# Minibinder mutations against a formylmethanofuran dehydrogenase subunit E domain-containing protein from Bacillota

Target sequence: MINNELWKKCAEHHGHECPGLAIGYRASLYAAELLGVEPSPGSGVSCVAETDKCPVDAVRVIFGCTEQNGKLSFDLTGEMALTFTAPGGKSVRLELTDLGHDLPKAEKFTLFHEAPTEDMFKVS

Starting binder: PVSIKYLRDLHRRAIRKYREARESEEIPDEIRRELLRIFLEGIRILERWIEKVERGEEVDEEEVERVVDRILKAKNILYQYIGDY

Co-folded model of the target and the binder:
């Protein structure tokens, strides 16, 4: 069940709940783990997004990344991929796998919140 | 100050959103009309700001933030109809 405070902040900012927001939420938490930083606006993380769709709102909320503060930029390849860089230069690219591609939207939403993180993202 | 690259990137993305709203069969006509109005208004403002910065003039950051917020809210509505990732 998706009831934690951070998810609620993402959903409040975004205006609704959706699978795309869940992808960005899970990617941000995984990036924080891999980079050894807190999932918070004060962590100094920057992000390059290959999409401009709903996942990016989670990055804005969780890490405080915006175009205005220089922490968010776009390289729109059409892939569902986000590259996070920590202070000091350590970087990770998380690309959504094909997990649940053919599922209905409601089932994708649940899947993206519950699936093992390593099944959701290809790490590079 | 507000950079020309940032304004051009916003403009390009707003045009893409306008086209998506115009071309989708999944959006109710009333919603489509409102989204098109908001995106076109933002596009026109961004074009004026790009011209100002190209002439060496500055653009107010708070005004840019208000336009960006309006475009982002419209985008979230659009993606409820046409797919969110």
């Amino acid at each position: 069940m998706i009831n934690n405070e951070l998810w609620k902040k993402c959903a409040e900012h975004h205006g609704h709940e959706c699978p795309g927001l869940a992808i960005g939420y899970r990617a941000s938490l995984y990036a924080a783990e891999l980079l050894g930083v807190e999932p918070s606006p004060g962590s100094g993380v920057s992000c390059v997004a290959e999409t401009d769709k709903c996942p990016v709102d989670a990055v804005r909320v969780i890490f405080g990344c915006t175009e205005q503060n220089g922490k968010l930029s776009f390289d729109l390849t059409g892939e569902m991929a986000l590259t996070f860089t920590a202070p000091g230069g350590k970087s990770v690219r998380l690309e959504l796998t094909d997990l649940g591609h053919d599922l209905p939207k409601a089932e994708k939403f649940t899947l993206f919140h519950e699936a093992p993180t390593e099944d959701m993202f290809k790490v590079s | 100050p507000v950079s020309i690259k940032y304004l051009r990137d916003l403009h390009r993305r707003a045009i893409r959103k306008y086209r998506e709203a115009r071309e989708s069969e999944e959006i109710p006509d009333e919603i489509r009309r409102e989204l098109l109005r908001i995106f076109l208004e933002g596009i026109r403002i961004l074009e004026r700001w790009i011209e100002k910065v190209e002439r060496g003039e500055e653009v107010d950051e708070e005004e840019v933030e208000r336009v960006v917020d309006r475009i982002l809210k419209a985008k979230n509505i659009l993606y409820q109809y046409i797919g969110d990732y």

Every structure and every effect on binding here is a computed judgment of the interface, not a measurement.

## Trial 1: Y6M/Q80K

In the Y6M/Q80K variant, predicted recognition of the target is far better than in the starting design. Met6, in the binder's first helix, lies against target Glu67 and Gln68 as the tyrosine did. Lys80, in the third helix, keeps the glutamine's contact with target His16. Nearby, binder Leu10 gains contact with target Glu67, and binder Asp9 is no longer close to that like charge. The flexible methionine may let the helix settle better, but neither mutation is tested alone. This variant becomes the template, the best design so far, on which further mutations are made.

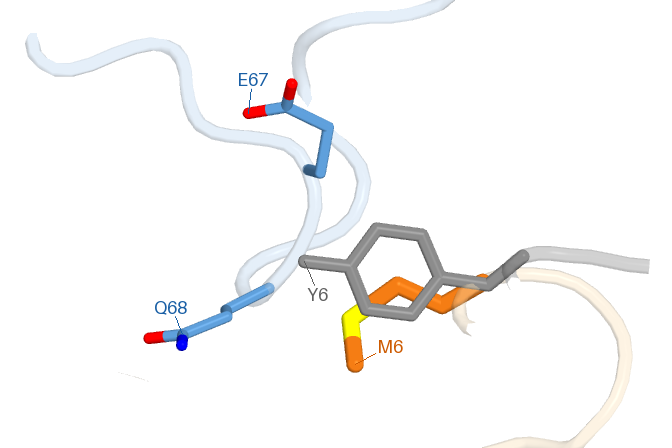
Y6M beside target Glu67 and Gln68, with the old side chain gray, the new one orange and target residues blue. In every panel, a dashed line is a polar contact in that particular model; the description keeps to bonds found in a majority of the models.

## Trial 2: R13L/K80E

R13L/K80E, compared with the template, produces much looser predicted binding. Binder Arg13 had formed salt bridges with target Asp52 and Glu67 while resting on target Phe74 and Leu76. Leucine cannot pair with those acids, and K80E reverses the charge beside target His16. The variant has no reliable pose, so the cause stays open.

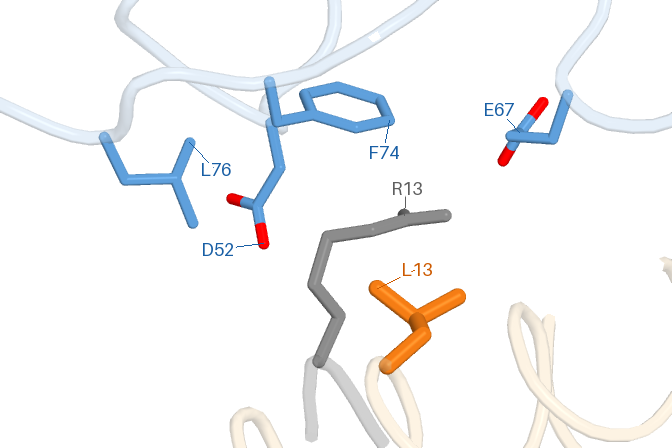
R13L with target Asp52, Glu67, Phe74 and Leu76.

## Trial 3: V64L/Y85F

Against the template, the V64L/Y85F variant loses heavily on predicted affinity. Binder position 64, in the third helix, goes from no steady contact to grazing target Gln68. The binder's terminal Tyr85 had nestled among target residues including Pro19, Ile23, Leu96 and Phe112, hydrogen-bonding to Lys108. Phenylalanine keeps Ile23 and a backbone hydrogen bond to Lys108, but shifts toward target Thr51, Lys53 and Met80. Binder Asp84 also leaves target Cys18, so the rearranged tail may contribute.

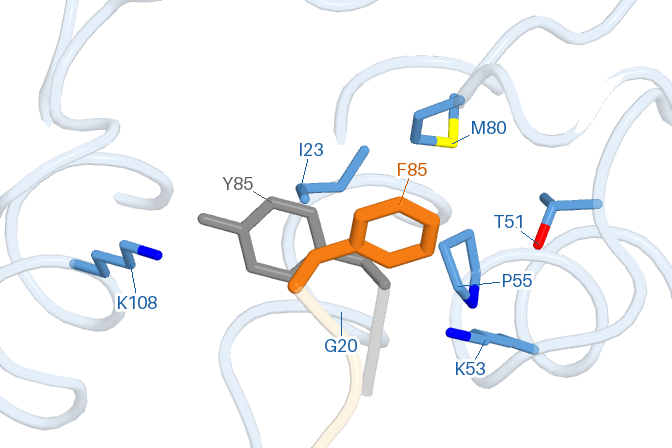
Y85F with target Gly20, Ile23, Thr51, Lys53, Pro55, Met80 and Lys108.

## Trial 4: R13Y/G83D

The predicted effect of R13Y/G83D on binding is positive. Binder Tyr13 rests on target Phe74, giving up the arginine's salt bridges but also its closeness to the like-charged target Arg60. Binder Arg16 now pairs with target Asp52. In the tail, Asp83 brushes target Lys105, where glycine had brushed Lys53. An aromatic contact and an acid near lysines are both plausible gains, apparently outweighing the lost hydrogen bond from binder Asn76 to target Asp57. This variant becomes the template, carrying Met6, Tyr13, Lys80 and Asp83.

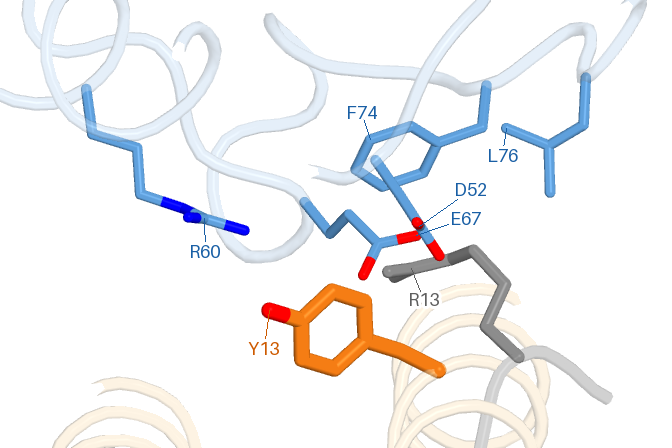
R13Y with target Asp52, Arg60, Glu67, Phe74 and Leu76.

## Trial 5: R16Y/E65D

In the R16Y/E65D variant, modelled recognition is much poorer. Tyrosine at binder position 16, in the first helix, still touches target Leu76 but cannot keep the salt bridge to target Asp52. In the third helix, the shorter Asp65 hydrogen-bonds to target Gln68 without packing against it as glutamate did. The lost charge pair and the reduced reach could both matter.

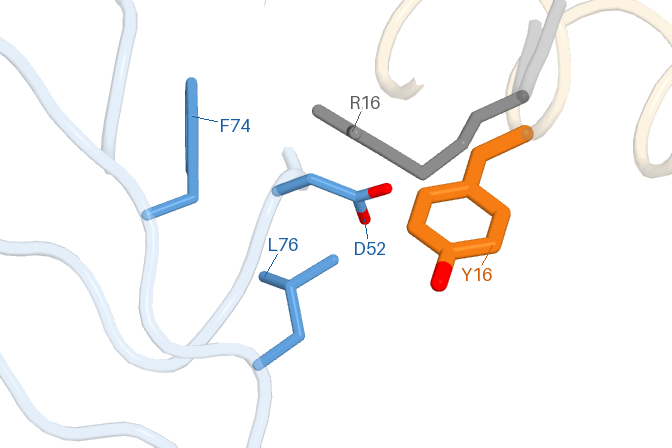
R16Y with target Asp52, Phe74 and Leu76.

## Trial 6: L10H/N76E

L10H/N76E is expected to bind far more loosely than the template. Binder Leu10 had leaned on target Glu67, and binder Asn76, in the third helix, had hydrogen-bonded to the backbone of target His13 and His14. Glutamate lacks the amide's hydrogen-bond donor and would bring negative charge near target Asp57, while histidine makes position 10 more polar. These remain inferences, since no dependable pose emerges.

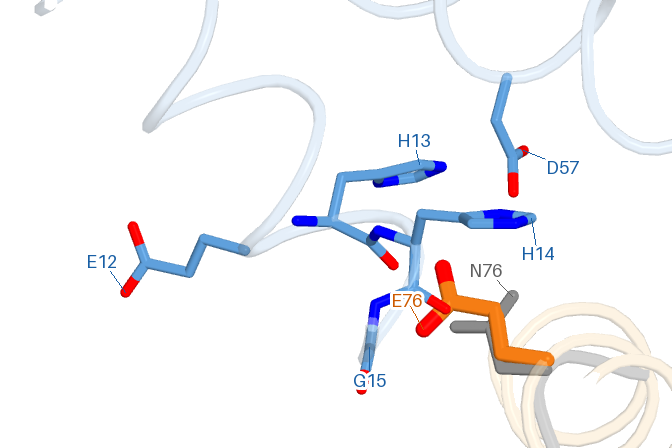
N76E laid onto the template's pose, with target Glu12, His13, His14, Gly15 and Asp57.

## Trial 7: N76R/D84Y

The N76R/D84Y variant falls far behind the template on computed affinity. Binder Arg76 still touches target His14 but lacks the asparagine's backbone hydrogen bonds. In the tail, binder Asp84 had sat against target Cys18 and Cys54, hydrogen-bonding to the Gly20 backbone, whereas tyrosine lies against target Lys53. Both sites seem to suit compact polar groups that can meet the target's main chain.

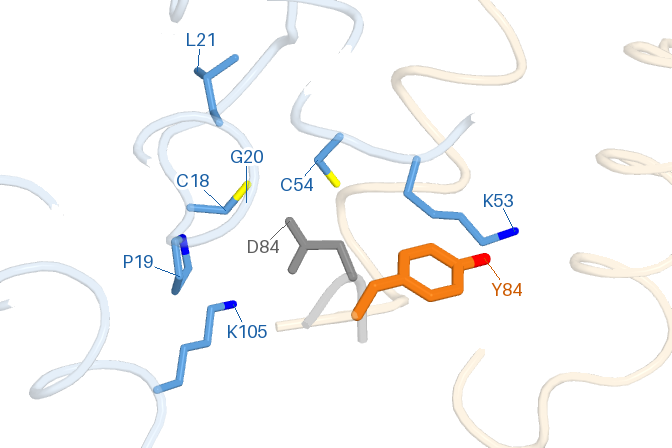
D84Y with target Cys18, Pro19, Gly20, Leu21, Lys53, Cys54 and Lys105.

## Trial 8: D9W/K75E

The computed effect of D9W/K75E is strongly negative. Binder Trp9 replaces an acid close to target Glu67 and packs against Glu67 and Phe74. In the third helix, Glu75 has no steady contact, where lysine had formed a salt bridge with target Asp57. The pose shifts, and binder Tyr13 leaves target Phe74. The bulky ring may displace its neighbor, or the charge reversal may unseat the third helix.

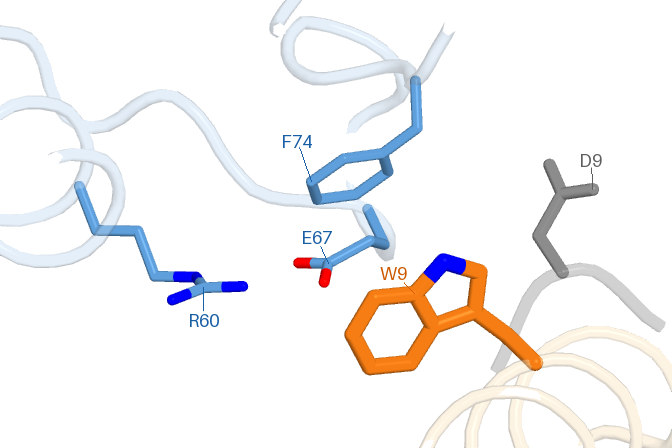
D9W with target Arg60, Glu67 and Phe74.

## Trial 9: E20P/K80M

In the E20P/K80M variant, predicted recognition is poorer. Binder Glu20 had formed a salt bridge with target Lys53, despite lying near Asp52. Proline makes no steady contact and may distort the first helix. Binder Met80 preserves the lysine's contact with target His16, so the contacts point more toward position 20, without proving it.

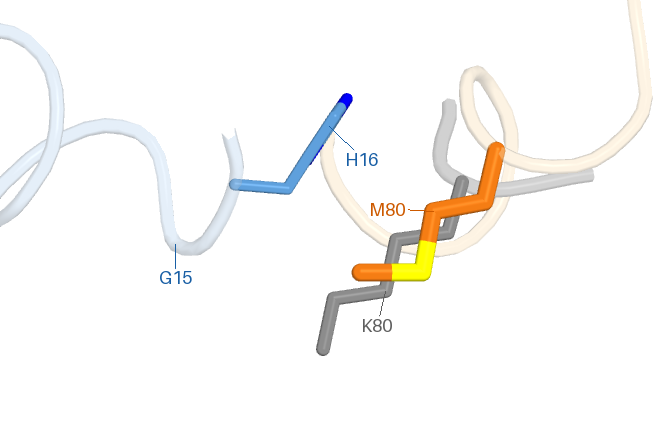
K80M with target Gly15 and His16.

## Trial 10: Y13R/D84P

Y13R/D84P produces much looser modelled binding than the template. Binder Arg13 regains its salt bridge to target Glu67 but again approaches target Arg60, and binder Arg16 loses its pairing with target Asp52. Binder Pro84 touches target Lys53, abandoning the aspartate's contacts with Cys18, Cys54 and Gly20. Arg13 was present in earlier templates, so the tail is the likelier source of so large a drop.

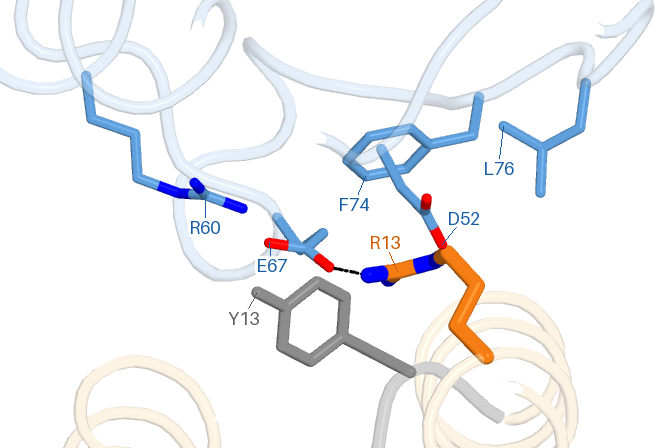
Y13R with target Asp52, Arg60, Glu67, Phe74 and Leu76.

## Trial 11: D9R/D84N

Against the template, the D9R/D84N variant loses by a wide margin on predicted affinity. Binder Arg9 removes the like-charge pairing with target Glu67 and hydrogen-bonds to its backbone. Binder Asn84 only grazes target Lys53, while binder Asp83 moves onto target Cys18 and Cys54. Asparagine is about the size of aspartate, so this swap suggests that the site prefers a negative charge.

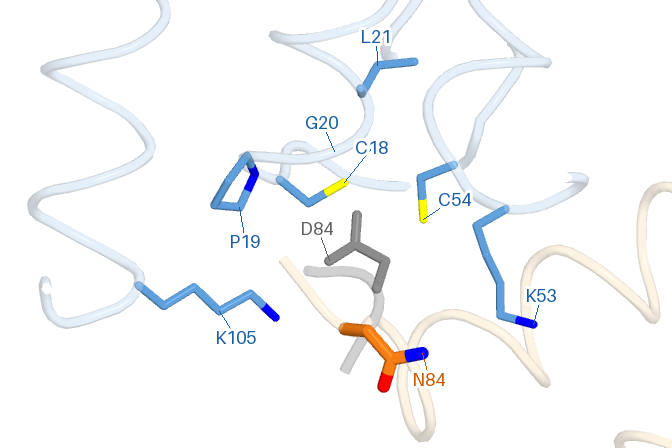
D84N with target Cys18, Pro19, Gly20, Leu21, Lys53, Cys54 and Lys105.

## Trial 12: E65K/Y85G

The modelled effect of E65K/Y85G is sharply negative. Binder Lys65 keeps neither the glutamate's hydrogen bond nor its packing with target Gln68. Binder Gly85 merely skims target Pro19, Gly20 and Ile23, vacating the largely hydrophobic pocket that tyrosine occupied. Binder Asp84 also loses target Cys54, perhaps because a glycine terminus is more mobile.

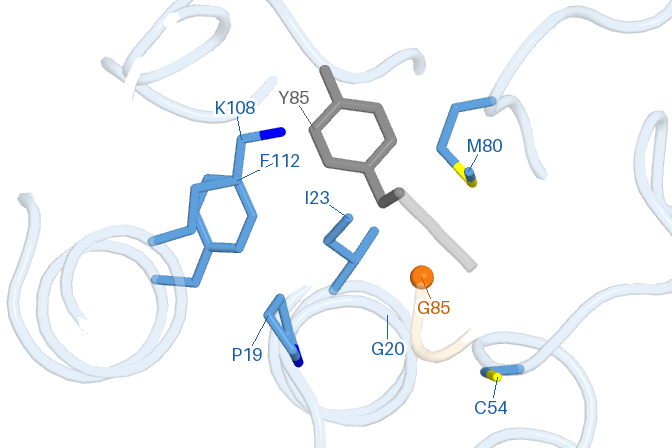
Y85G with target Pro19, Gly20, Ile23, Cys54, Met80, Lys108 and Phe112.

## Trial 13: K75R/Y85V

In the K75R/Y85V variant, computed recognition is far poorer. Arginine keeps the charge with which binder Lys75 paired with target Asp57, but its larger head might fit badly beside target Arg60. Valine offers much less surface than binder Tyr85 to the pocket. With the pose uncertain, contacts cannot distinguish these explanations.

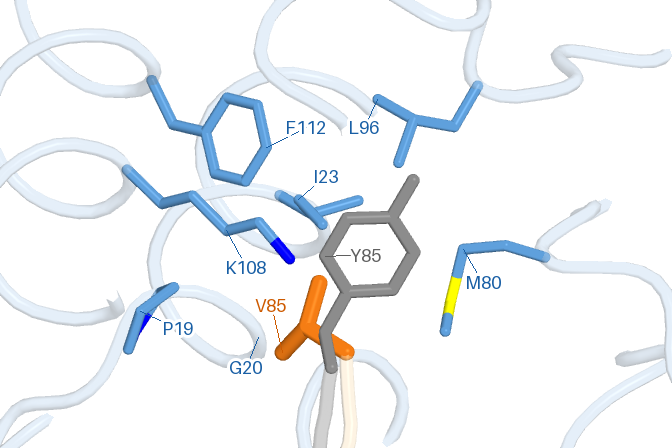
Y85V with target Pro19, Gly20, Ile23, Met80, Leu96, Lys108 and Phe112.

## Trial 14: D9R/D84Y

D9R/D84Y, compared with the template, produces looser predicted binding. Binder Arg9 again hydrogen-bonds to the backbone of target Glu67, and binder Tyr84 trades the aspartate's site for target Lys53. The drop is smaller than with D9R/D84N, so alongside Arg9, tyrosine fares better than asparagine, possibly through fuller packing on Lys53. Neither restores the hydrogen bond to target Gly20.

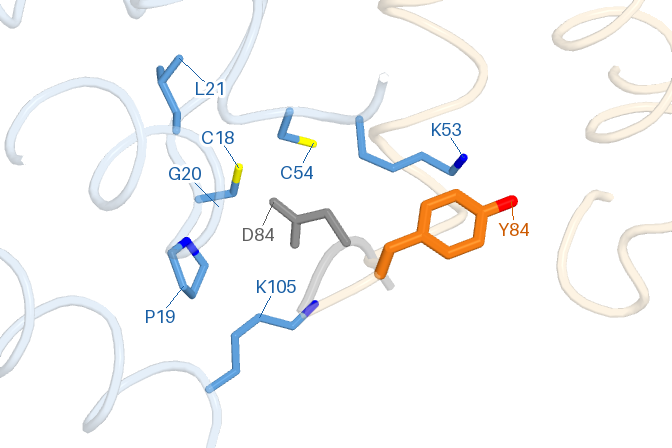
D84Y with target Cys18, Pro19, Gly20, Leu21, Lys53, Cys54 and Lys105.

## Trial 15: M6P/Y85V

The M6P/Y85V variant roughly ties with the template on predicted affinity. Binder Pro6 keeps the methionine's contact with target Gln68. Binder Val85 reaches less of the pocket than tyrosine, but touches target Ile23 and makes a backbone hydrogen bond to Lys108. The ring is therefore dispensable here, which casts suspicion on K75R in trial 13, unless Pro6 compensates for valine. The template is unchanged.

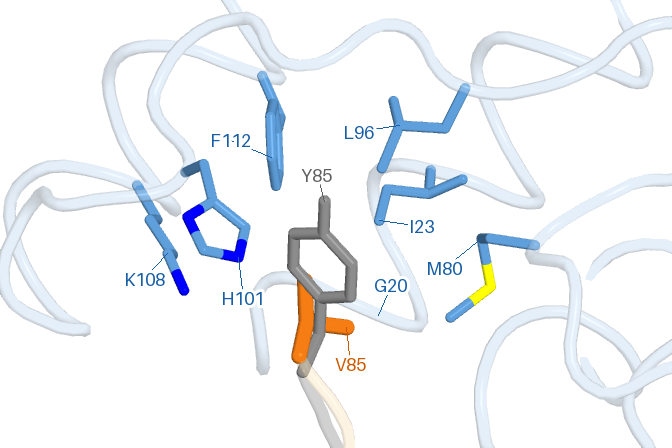
Y85V with target Gly20, Ile23, Met80, Leu96, His101, Lys108 and Phe112.

## Trial 16: N76L/Y79D

The expected effect of N76L/Y79D on binding is strongly negative. Leucine's side chain cannot replace the hydrogen bonds from binder Asn76 to the target backbone. One turn along, binder Tyr79 had covered target Lys53 and Cys54, and aspartate would put a small acid near target Asp52 and Asp57. Either could be costly, but no convincing pose is available to tell.

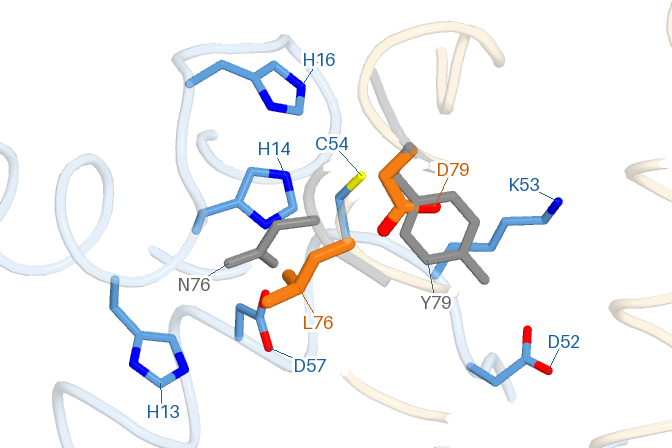
N76L/Y79D with target His13, His14, His16, Asp52, Lys53, Cys54 and Asp57.

## Trial 17: L10V/Y13R

In the L10V/Y13R variant, predicted recognition is much poorer. The shorter binder Val10 hardly reaches target Glu67, on which leucine rested. Binder Arg13 forms a salt bridge with Glu67, but binder Arg16 again loses target Asp52. The two arginines may compete for this acidic patch, and valine's weaker helix preference could add to the cost.

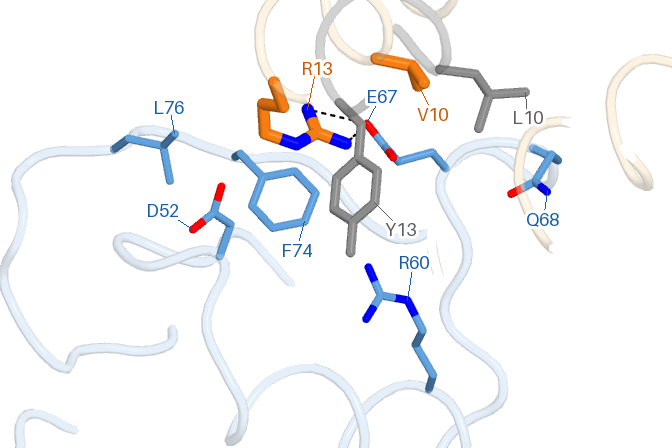
L10V/Y13R with target Asp52, Arg60, Glu67, Gln68, Phe74 and Leu76.

## Trial 18: L72E/Y79L

L72E/Y79L produces far looser computed binding than the template. In the binder's third helix, Glu72 turns the leucine's packing against target Arg60 into a salt bridge. Leu79 keeps target Cys54 but exchanges Lys53 for His14, and binder Glu20 loses its salt bridge to Lys53. The new charge pair appears not to repay the altered packing, though the two mutations cannot be separated.

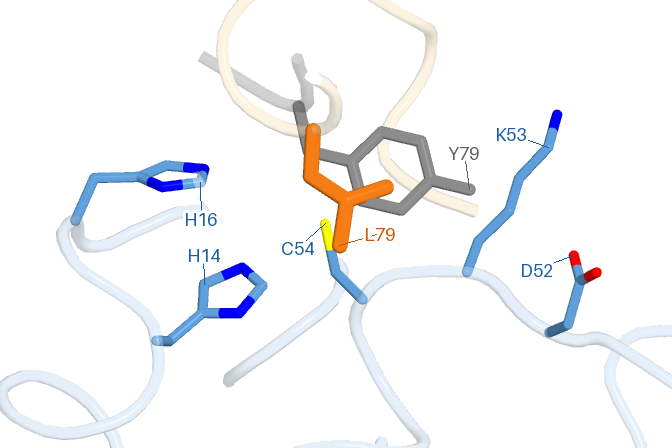
Y79L with target His14, His16, Asp52, Lys53 and Cys54.

## The final design

The best design is the trial 4 variant, Y6M/R13Y/Q80K/G83D relative to the start. Its predicted binding is far better than the starting binder's, and its interface is modelled with confidence.

Final binder: PVSIKMLRDLHRYAIRKYREARESEEIPDEIRRELLRIFLEGIRILERWIEKVERGEEVDEEEVERVVDRILKAKNILYKYIDDY

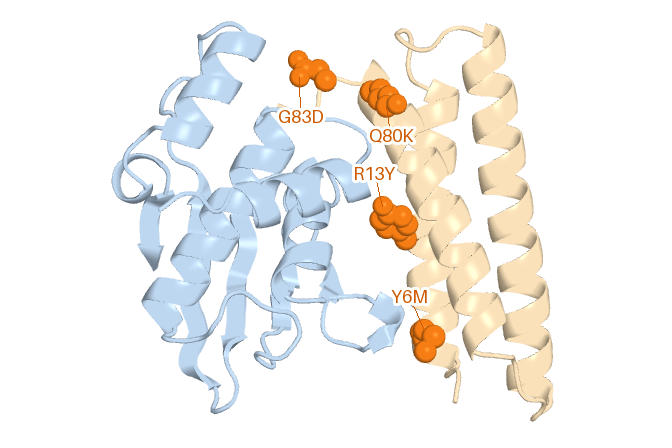
The final complex, with the target pale blue, the binder pale orange and side chains that differ from the start as orange spheres.

## What this target wants from a binder

The predictions favor an interface carried by the first and third helices and the tail. Because mutations came in pairs, preferences at single positions are inferred.

On the binder's first helix, they favor leucine at 10 against target Glu67, an aromatic at 13 on Phe74, a positive charge at 16 for Asp52 and an acid at 20 for Lys53. Position 6 appears to accept methionine or proline beside target Gln68.

On the third helix, they favor glutamate at 65 for target Gln68, leucine at 72 against Arg60 and lysine at 75 for Asp57. They also favor asparagine at 76 for the backbone of target His13 and His14, and tyrosine at 79 over Lys53 and Cys54. The best design has lysine at 80, beside target His16.

In the tail, the favored arrangement has an acid at 83 near target Lys105, aspartate at 84 by Cys18, Gly20 and Cys54, and tyrosine at 85 in the pocket around Ile23. Valine at 85 holds up alongside binder Pro6, whereas the variants with phenylalanine or glycine there do not.

The predictions most consistently argue against replacing binder Asn76 or Asp84. They also discourage reversing paired charges, and removing a like-charge contact or adding a salt bridge at the expense of existing packing and hydrogen bonds.